The surface covered by the binder lay on an NRPS-like enzyme from Aspergillus, in a region where several helices, short strands and their connecting loops come together. The target sequence may represent a single domain of the enzyme.

Target sequence: MEFTMVCYTMMERVLEQHAQEHPGAMAVLDGPQALTYGQLLARATCLADSLQLKDKVEAEEPVGILLNPGLGQVVAQVAVRLVGATCVPLEPNQPPKRIYELFRDVAIRRVIIEDLCTNRYEGFDLYPMEHLEPALFRHDGHLVTQKDCP

Starting sequence of the 74-residue minibinder: GFNGILAFKTKDGNYVYVKLVRDGDDVYLVNETQDKDGNIIEEKIKKVDDDDPGSLRSRFYDEFFDALLSAPEQ

Co-folded model of the target and the binder:
């Protein structure tokens, strides 16, 4: 099975190509919210750069993702793939002890979190997910921004 | 439990939706292609186990990215 070669190459090319050709086109929808291709790639790239700011992320390094469901989760998983790492997503609404145990078992060092204000995960390098701004909303098949819809 | 719906737009202007659908105790991953008018062109449905919310979340996002990477040439 050759899915591995196709998967890694096509994802970056698909996202970059769409962001270049149609940056305002809808890429990802989550209920009433959406991201354009430009927004998805820009935010994922910014997070990917942050992950490597202090030191290099190793190939296939496990990176924890402690985010609620939504568009932020997609951004985080794209970012982790862009740096060549492996996504380890966990449900944030679990006891912290269980989260520590799971991350320790797979040797997690870096964790993407919702907000630094909830810094309860001592011993990890924490990377906050920025809130999406402005939020794009799906309205009857059309994209609107909350700010651009007076 | 965990529910989700994510979509992406192909170069041909179609939409691919990946969603979790719950029917009683059964959970299904649905991979559905619609044209710009909302007509379903193609639909693939997989029954999945709801044994762990974290595992289900991972399968949902994996299915979404697998669909994205397997889409016809953009």
């Amino acid at each position: 099975m050759e899915f591995t070669m196709v998967c890694y190459t096509m994802m970056e090319r698909v996202l970059e190509q769409h962001a270049q050709e149609h940056p305002g086109a809808m890429a990802v929808l989550d209920g009433p919210q959406a991201l354009t291709y430009g927004q998805l790639l820009a935010r994922a790239t910014c997070l990917a750069d942050s992950l490597q700011l202090k030191d290099k992320v190793e190939a296939e390094e496990p990176v924890g993702i402690l985010l609620n469901p939504g568009l932020g989760q997609v951004v985080a998983q794209v970012a982790v793939r862009l740096v060549g790492a492996t996504c380890v997503p966990l449900e944030p609404n679990q006891p912290p002890k269980r989260i520590y145990e799971l991350f320790r078992d797979v040797a997690i060092r870096r964790v993407i979190i919702e907000d630094l204000c909830t810094n309860r995960y001592e011993g990890f390098d924490l990377y906050p997910m920025e809130h999406l701004e402005p939020a794009l909303f799906r309205h009857d098949g059309h994209l609107v921004t909350q700010k651009d819809c007076p | 439990g965990f529910n989700g719906i994510l979509a992406f737009k192909t170069k041909d202007g179609n939409y691919v939706y990946v969603k979790l659908v719950r029917d009683g105790d059964d959970v299904y991953l649905v991979n559905e292609t619609q044209d710009k008018d909302g007509n379903i062109i193609e639909e693939k449905i997989k029954k999945v186990d709801d044994d762990d919310p974290g595992s289900l979340r991972s399968r949902f996002y994996d299915e979404f990215f697998d669909a994205l990477l397997s889409a016809p040439e953009q």

All structures and effects on binding were computed, and none was measured. Each variant was made by mutating the running best binder and was then compared with it. The starting design could not be placed on the target with confidence.

## Variant 1: A7→I

The mutation A7→I, in the binder's first strand, was predicted to impair binding. Isoleucine added a branched hydrophobic group of a kind that generally suits strands, but neither design had a reliable placement, so contacts could not explain the result. The starting design remained the running best.

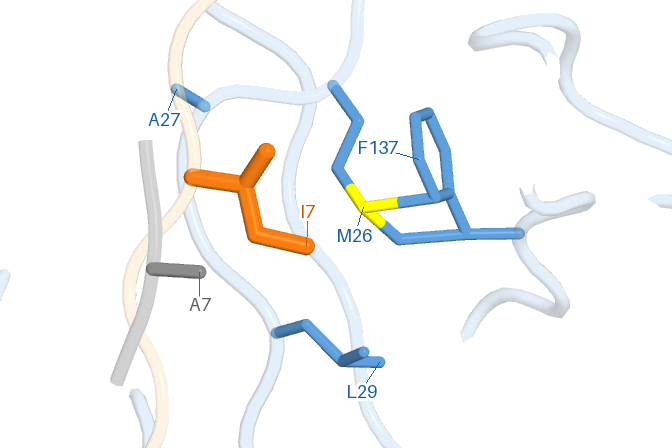
A7→I, with the old side chain in gray, the new one in orange and target M26, A27, L29 and F137 in blue. In every panel, a dashed line is a polar contact in that particular model; only those that persist from model to model count as bonds in the text.

## Variant 2: G54→N/E73→L

With G54→N/E73→L, at opposite ends of the binder's helix, predicted affinity rose. The binder now had a defined position on the target. N54 rested against target L90 and formed hydrogen bonds with Q94 and the backbone of E91. L73 lay against target R13, V14 and Q17, and its backbone formed a hydrogen bond with Q17.

A polar anchor at one end and a nonpolar contact at the other may have fixed the helix in place, although their contributions could not be separated. Both mutations were carried forward.

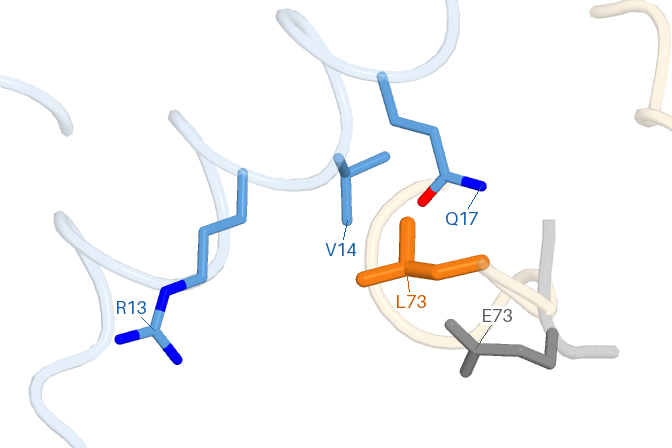
E73→L, shown with target R13, V14 and Q17.

## Variant 3: P72→I

P72→I, near the C-terminal end of the helix, was predicted to improve binding greatly. Proline had made no consistent contact, whereas isoleucine settled against target V14, H18 and Y37. Binder L69 also gained a contact with target L15, while binder F65 lost one with target R81.

Isoleucine probably supplied the nonpolar surface needed to cover this aliphatic and aromatic patch. Replacing proline also restored a backbone NH, which may have steadied the helix. This variant became the running best.

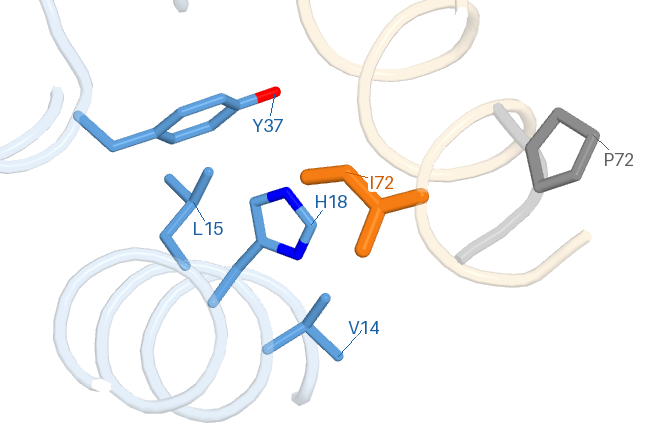
P72→I with target V14, L15, H18 and Y37, the old binder superimposed on the new pose.

## Variant 4: P53→I

Predicted affinity fell sharply with P53→I, at the start of the helix. Proline had only grazed target E91, and isoleucine found no lasting partner. The binder shifted: its R57 left target P89, and its Y61 lost both a contact with target V74 and a hydrogen bond to the backbone of G70.

Proline is often well suited to the first turn of a helix, so its role here may have been to position the residues that followed. P53 was retained.

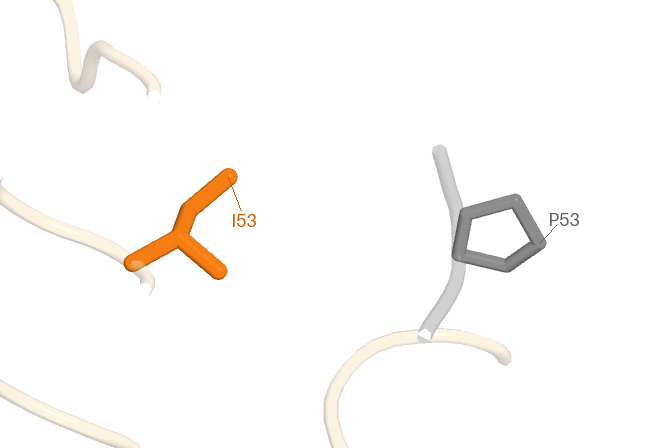
P53→I, with the old binder superimposed on the new pose and no target residue near enough to draw.

## Variant 5: F64→L

F64→L, midway along the helix, was strongly disfavored by the calculation. Phenylalanine had reached V28 on a target strand, while leucine met V74 on a target helix instead. Binder F65 regained target R81, and binder L69 lost target L15. Hydrophobic character alone seemed insufficient, and the reach and flat shape of the ring probably mattered. The mutation was dropped.

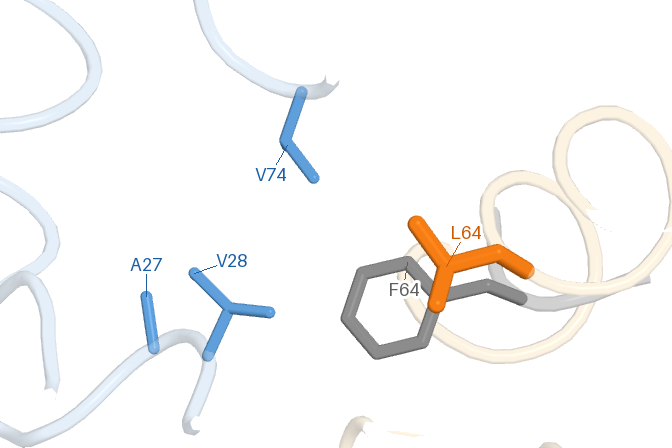
F64→L beside target A27, V28 and V74.

## Variant 6: K9→Y

K9→Y, in the first strand, left predicted affinity essentially unchanged. Lysine had just brushed target M26. Tyrosine lay against target M26, D140 and G141 and formed a hydrogen bond to the D140 backbone, while binder Y15 gained one to the backbone of target H139.

The added contacts brought no clear benefit, perhaps because the new hydrogen bonds only replaced bonds to water. The running best kept K9.

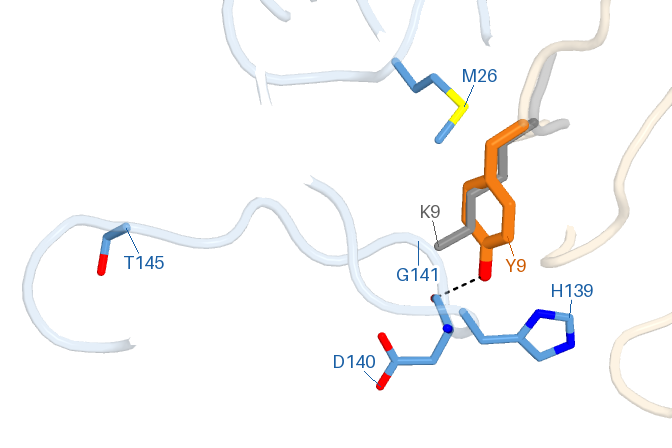
K9→Y with target M26, H139, D140, G141 and T145.

## Variant 7: L6→N

L6→N, also in the first strand, was expected to reduce affinity substantially. Leucine's contact with target D30 gave way to a hydrogen bond between asparagine and the backbone of target L29, and binder F64 picked up target V74. These gains apparently did not repay the loss of nonpolar surface against the target strand, or the cost of removing water from an amide. L6 stayed.

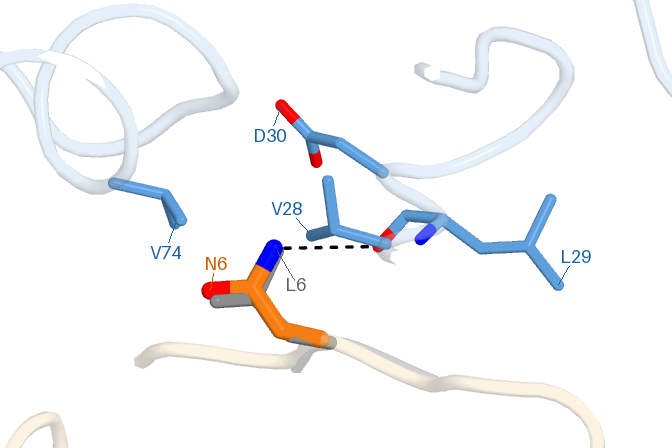
L6→N alongside target V28, L29, D30 and V74.

## Variant 8: F64→V

For F64→V, predicted affinity was much lower. Valine did not reach target V28 and only skimmed V74. The surrounding contacts rearranged, with binder F8, F65 and I72 gaining target V28, R81 and L15, respectively. Binder Y61 and L69 lost target V74 and L15, and the salt bridge from binder D62 to target R81 broke.

As with leucine, a smaller side chain seemed unable to fill the ring's place, and valine's weak helix preference may have added to the cost. F64 was kept.

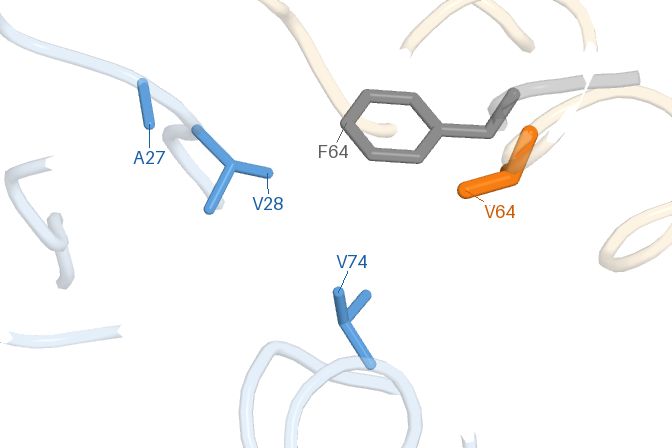
F64→V near target A27, V28 and V74.

## Variant 9: R57→M

The calculation favored R57→M, early in the helix. Arginine had lain along target P89, L90 and E91, with a salt bridge to E91 and a hydrogen bond to the backbone of L67. Methionine gave up both polar interactions but covered the same P89–E91 stretch, and binder F64 added a contact with target V74.

The useful part of arginine may thus have been its aliphatic stem, which methionine could replace without the cost of partly burying a charge. M57 joined the running best.

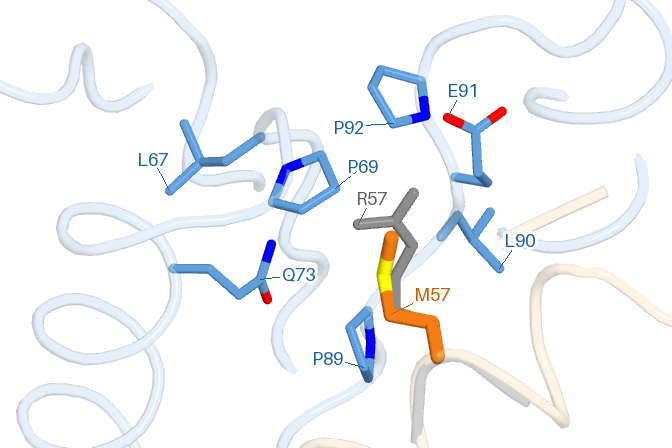
R57→M with target L67, P69, Q73, P89, L90, E91 and P92.

## Variant 10: L69→V

With L69→V, in the later part of the helix, predicted affinity stayed about level. Valine touched target M11 and V14, just as leucine had. Binder Y15 lost target F137, and binder D62 lost its salt bridge to target R81, suggesting that neither interaction was essential. The running best retained L69.

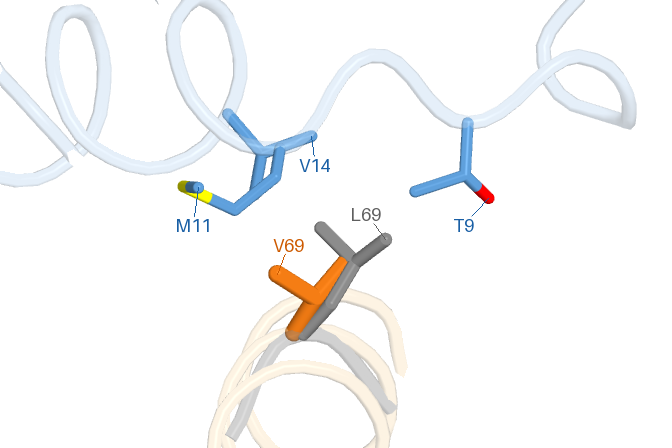
L69→V beside target T9, M11 and V14.

## Variant 11: F64→E

F64→E was predicted to impair binding severely. Phenylalanine had bridged target V28 and V74, and with glutamate the binder could no longer be placed reliably. A carboxylate between those valines would probably lose its water without finding a polar partner, besides lacking the ring's bulk. The variant was set aside.

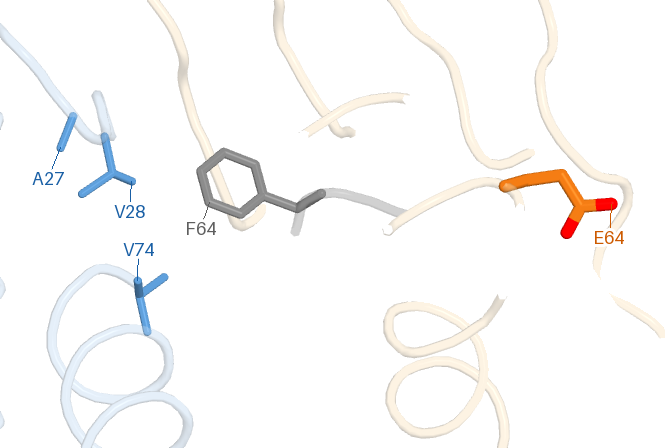
F64→E overlaid on the earlier design's pose, with target A27, V28 and V74.

## Variant 12: I72→N

After I72→N, predicted affinity fell steeply. Asparagine still touched target V14, but formed hydrogen bonds with H18 and Y37 where isoleucine had made nonpolar contacts. On the strands, binder L6 lost target V28, and binder Y15 lost target M26 and F137.

Although histidine and tyrosine offer polar groups, this patch appeared to reward covering their rings more than bonding to them. I72 was retained.

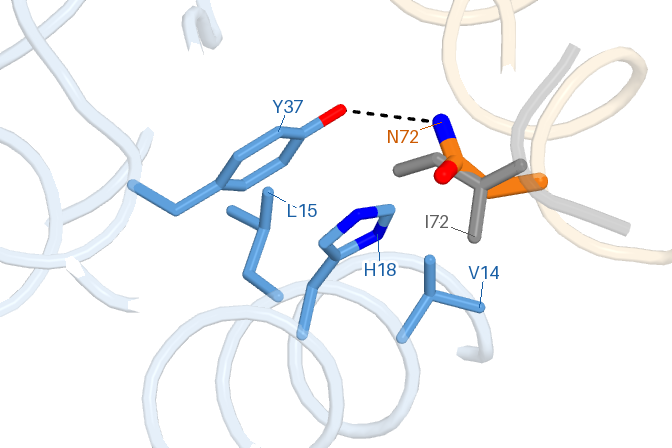
I72→N among target V14, L15, H18 and Y37.

## Variant 13: N54→L/F64→M

The helix mutations N54→L/F64→M were heavily disfavored by the calculation, and no dependable binding mode emerged. Leucine could not reproduce the side-chain hydrogen bonds of N54 to target Q94 and the E91 backbone. Methionine lacked the ring that had spanned target V28 and V74.

Earlier results made position 64 a plausible cause, but either mutation could have contributed. Neither was carried forward.

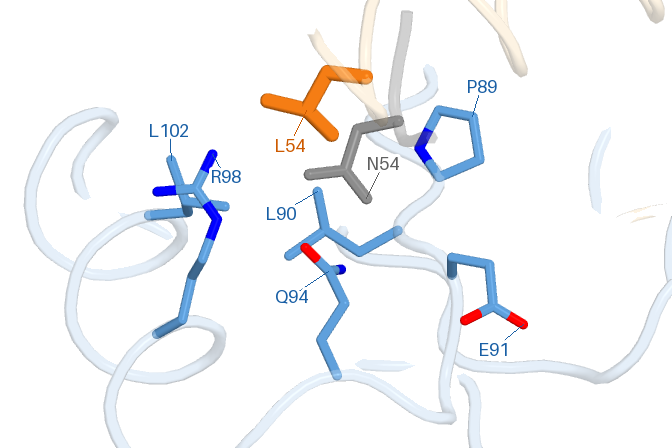
N54→L overlaid on the earlier design's pose, with target P89, L90, E91, Q94, R98 and L102.

## Variant 14: P53→F/F65→Y

P53→F/F65→Y was expected to reduce affinity greatly. In the running best, P53 touched target E91, and F65 sat among target M11, V74, Q77 and V78. The variant's position on the target was uncertain.

A tyrosine hydroxyl may have been hard to accommodate in that mostly nonpolar site, and removing proline may have disturbed the start of the helix. The pair did not distinguish these explanations, and both mutations were dropped.

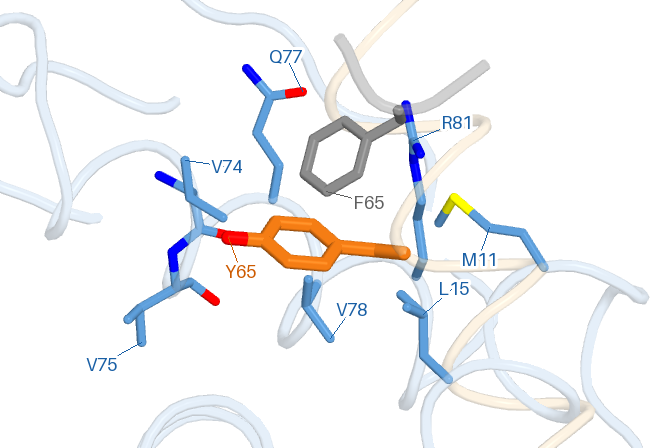
F65→Y overlaid on the earlier design's pose, with target M11, L15, V74, V75, Q77, V78 and R81.

## Variant 15: L69→G

L69→G made little difference to predicted affinity. Glycine lost the contact with target M11 and kept only a faint one with V14. Together with the valine result, this suggested that the side chain at position 69 contributed little despite lying at the interface. The running best was unchanged.

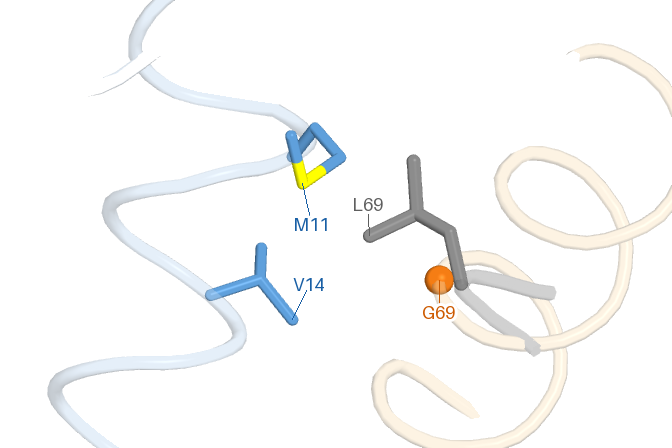
L69→G near target M11 and V14.

## Variant 16: Y15→I/Y61→K

For Y15→I/Y61→K, in the second strand and the helix respectively, predicted affinity was far lower. Y15 had covered target M26, L29 and F137. Y61 had lain against target Q73, V74 and Q77, with a hydrogen bond to the G70 backbone. Without these tyrosines, the binder had no well-defined placement.

Isoleucine's shorter reach, lysine's charge near target V74, or both may have been responsible. Neither mutation was kept.

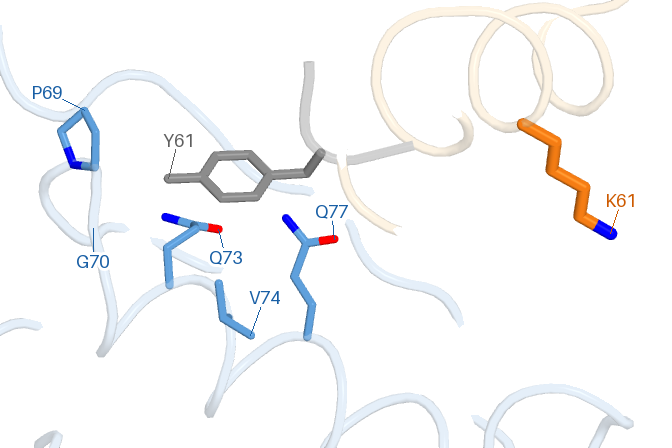
Y61→K overlaid on the earlier design's pose, with target P69, G70, Q73, V74 and Q77.

## Final design and target preferences

The overall best was variant 9, carrying G54→N/R57→M/P72→I/E73→L. Its predicted affinity was far higher than that of the starting design, and its interface was modelled with confidence.

Final sequence: GFNGILAFKTKDGNYVYVKLVRDGDDVYLVNETQDKDGNIIEEKIKKVDDDDPNSLMSRFYDEFFDALLSAILQ

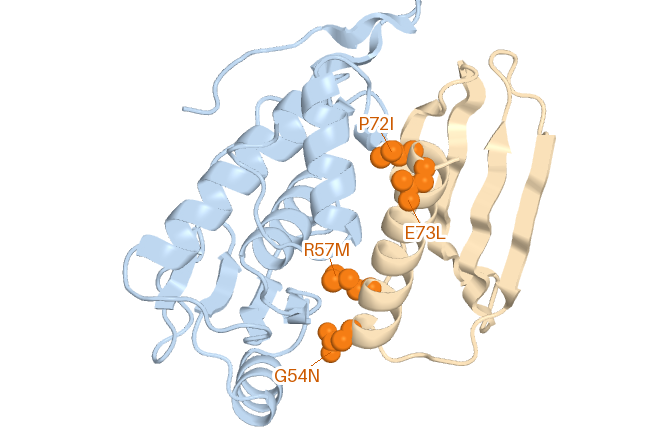
The final complex, with the target in pale blue, the binder in pale orange and side chains that differ from the start as orange spheres.

The predictions favored a binder helix with a largely nonpolar face, supported by strands that included a backbone hydrogen bond between binder A7 and target L29. Single mutations gave the clearest preferences: an aromatic ring at binder position 64 for target V28 and V74, isoleucine at 72 for target V14, H18 and Y37, and methionine over arginine at 57 for target P89–E91. They also favored leucine at 6 and proline at 53.

Support for the binder's polar N54, aliphatic L73 and aromatic Y15, Y61 and F65 was less direct, since these were changed only in pairs. Positions 9 and 69 tolerated the substitutions tried. The calculations disfavored smaller or charged residues at 64, isoleucine at 53 and, in the starting design, isoleucine at 7. They also disfavored trading nonpolar contact for hydrogen bonds at 6 or 72.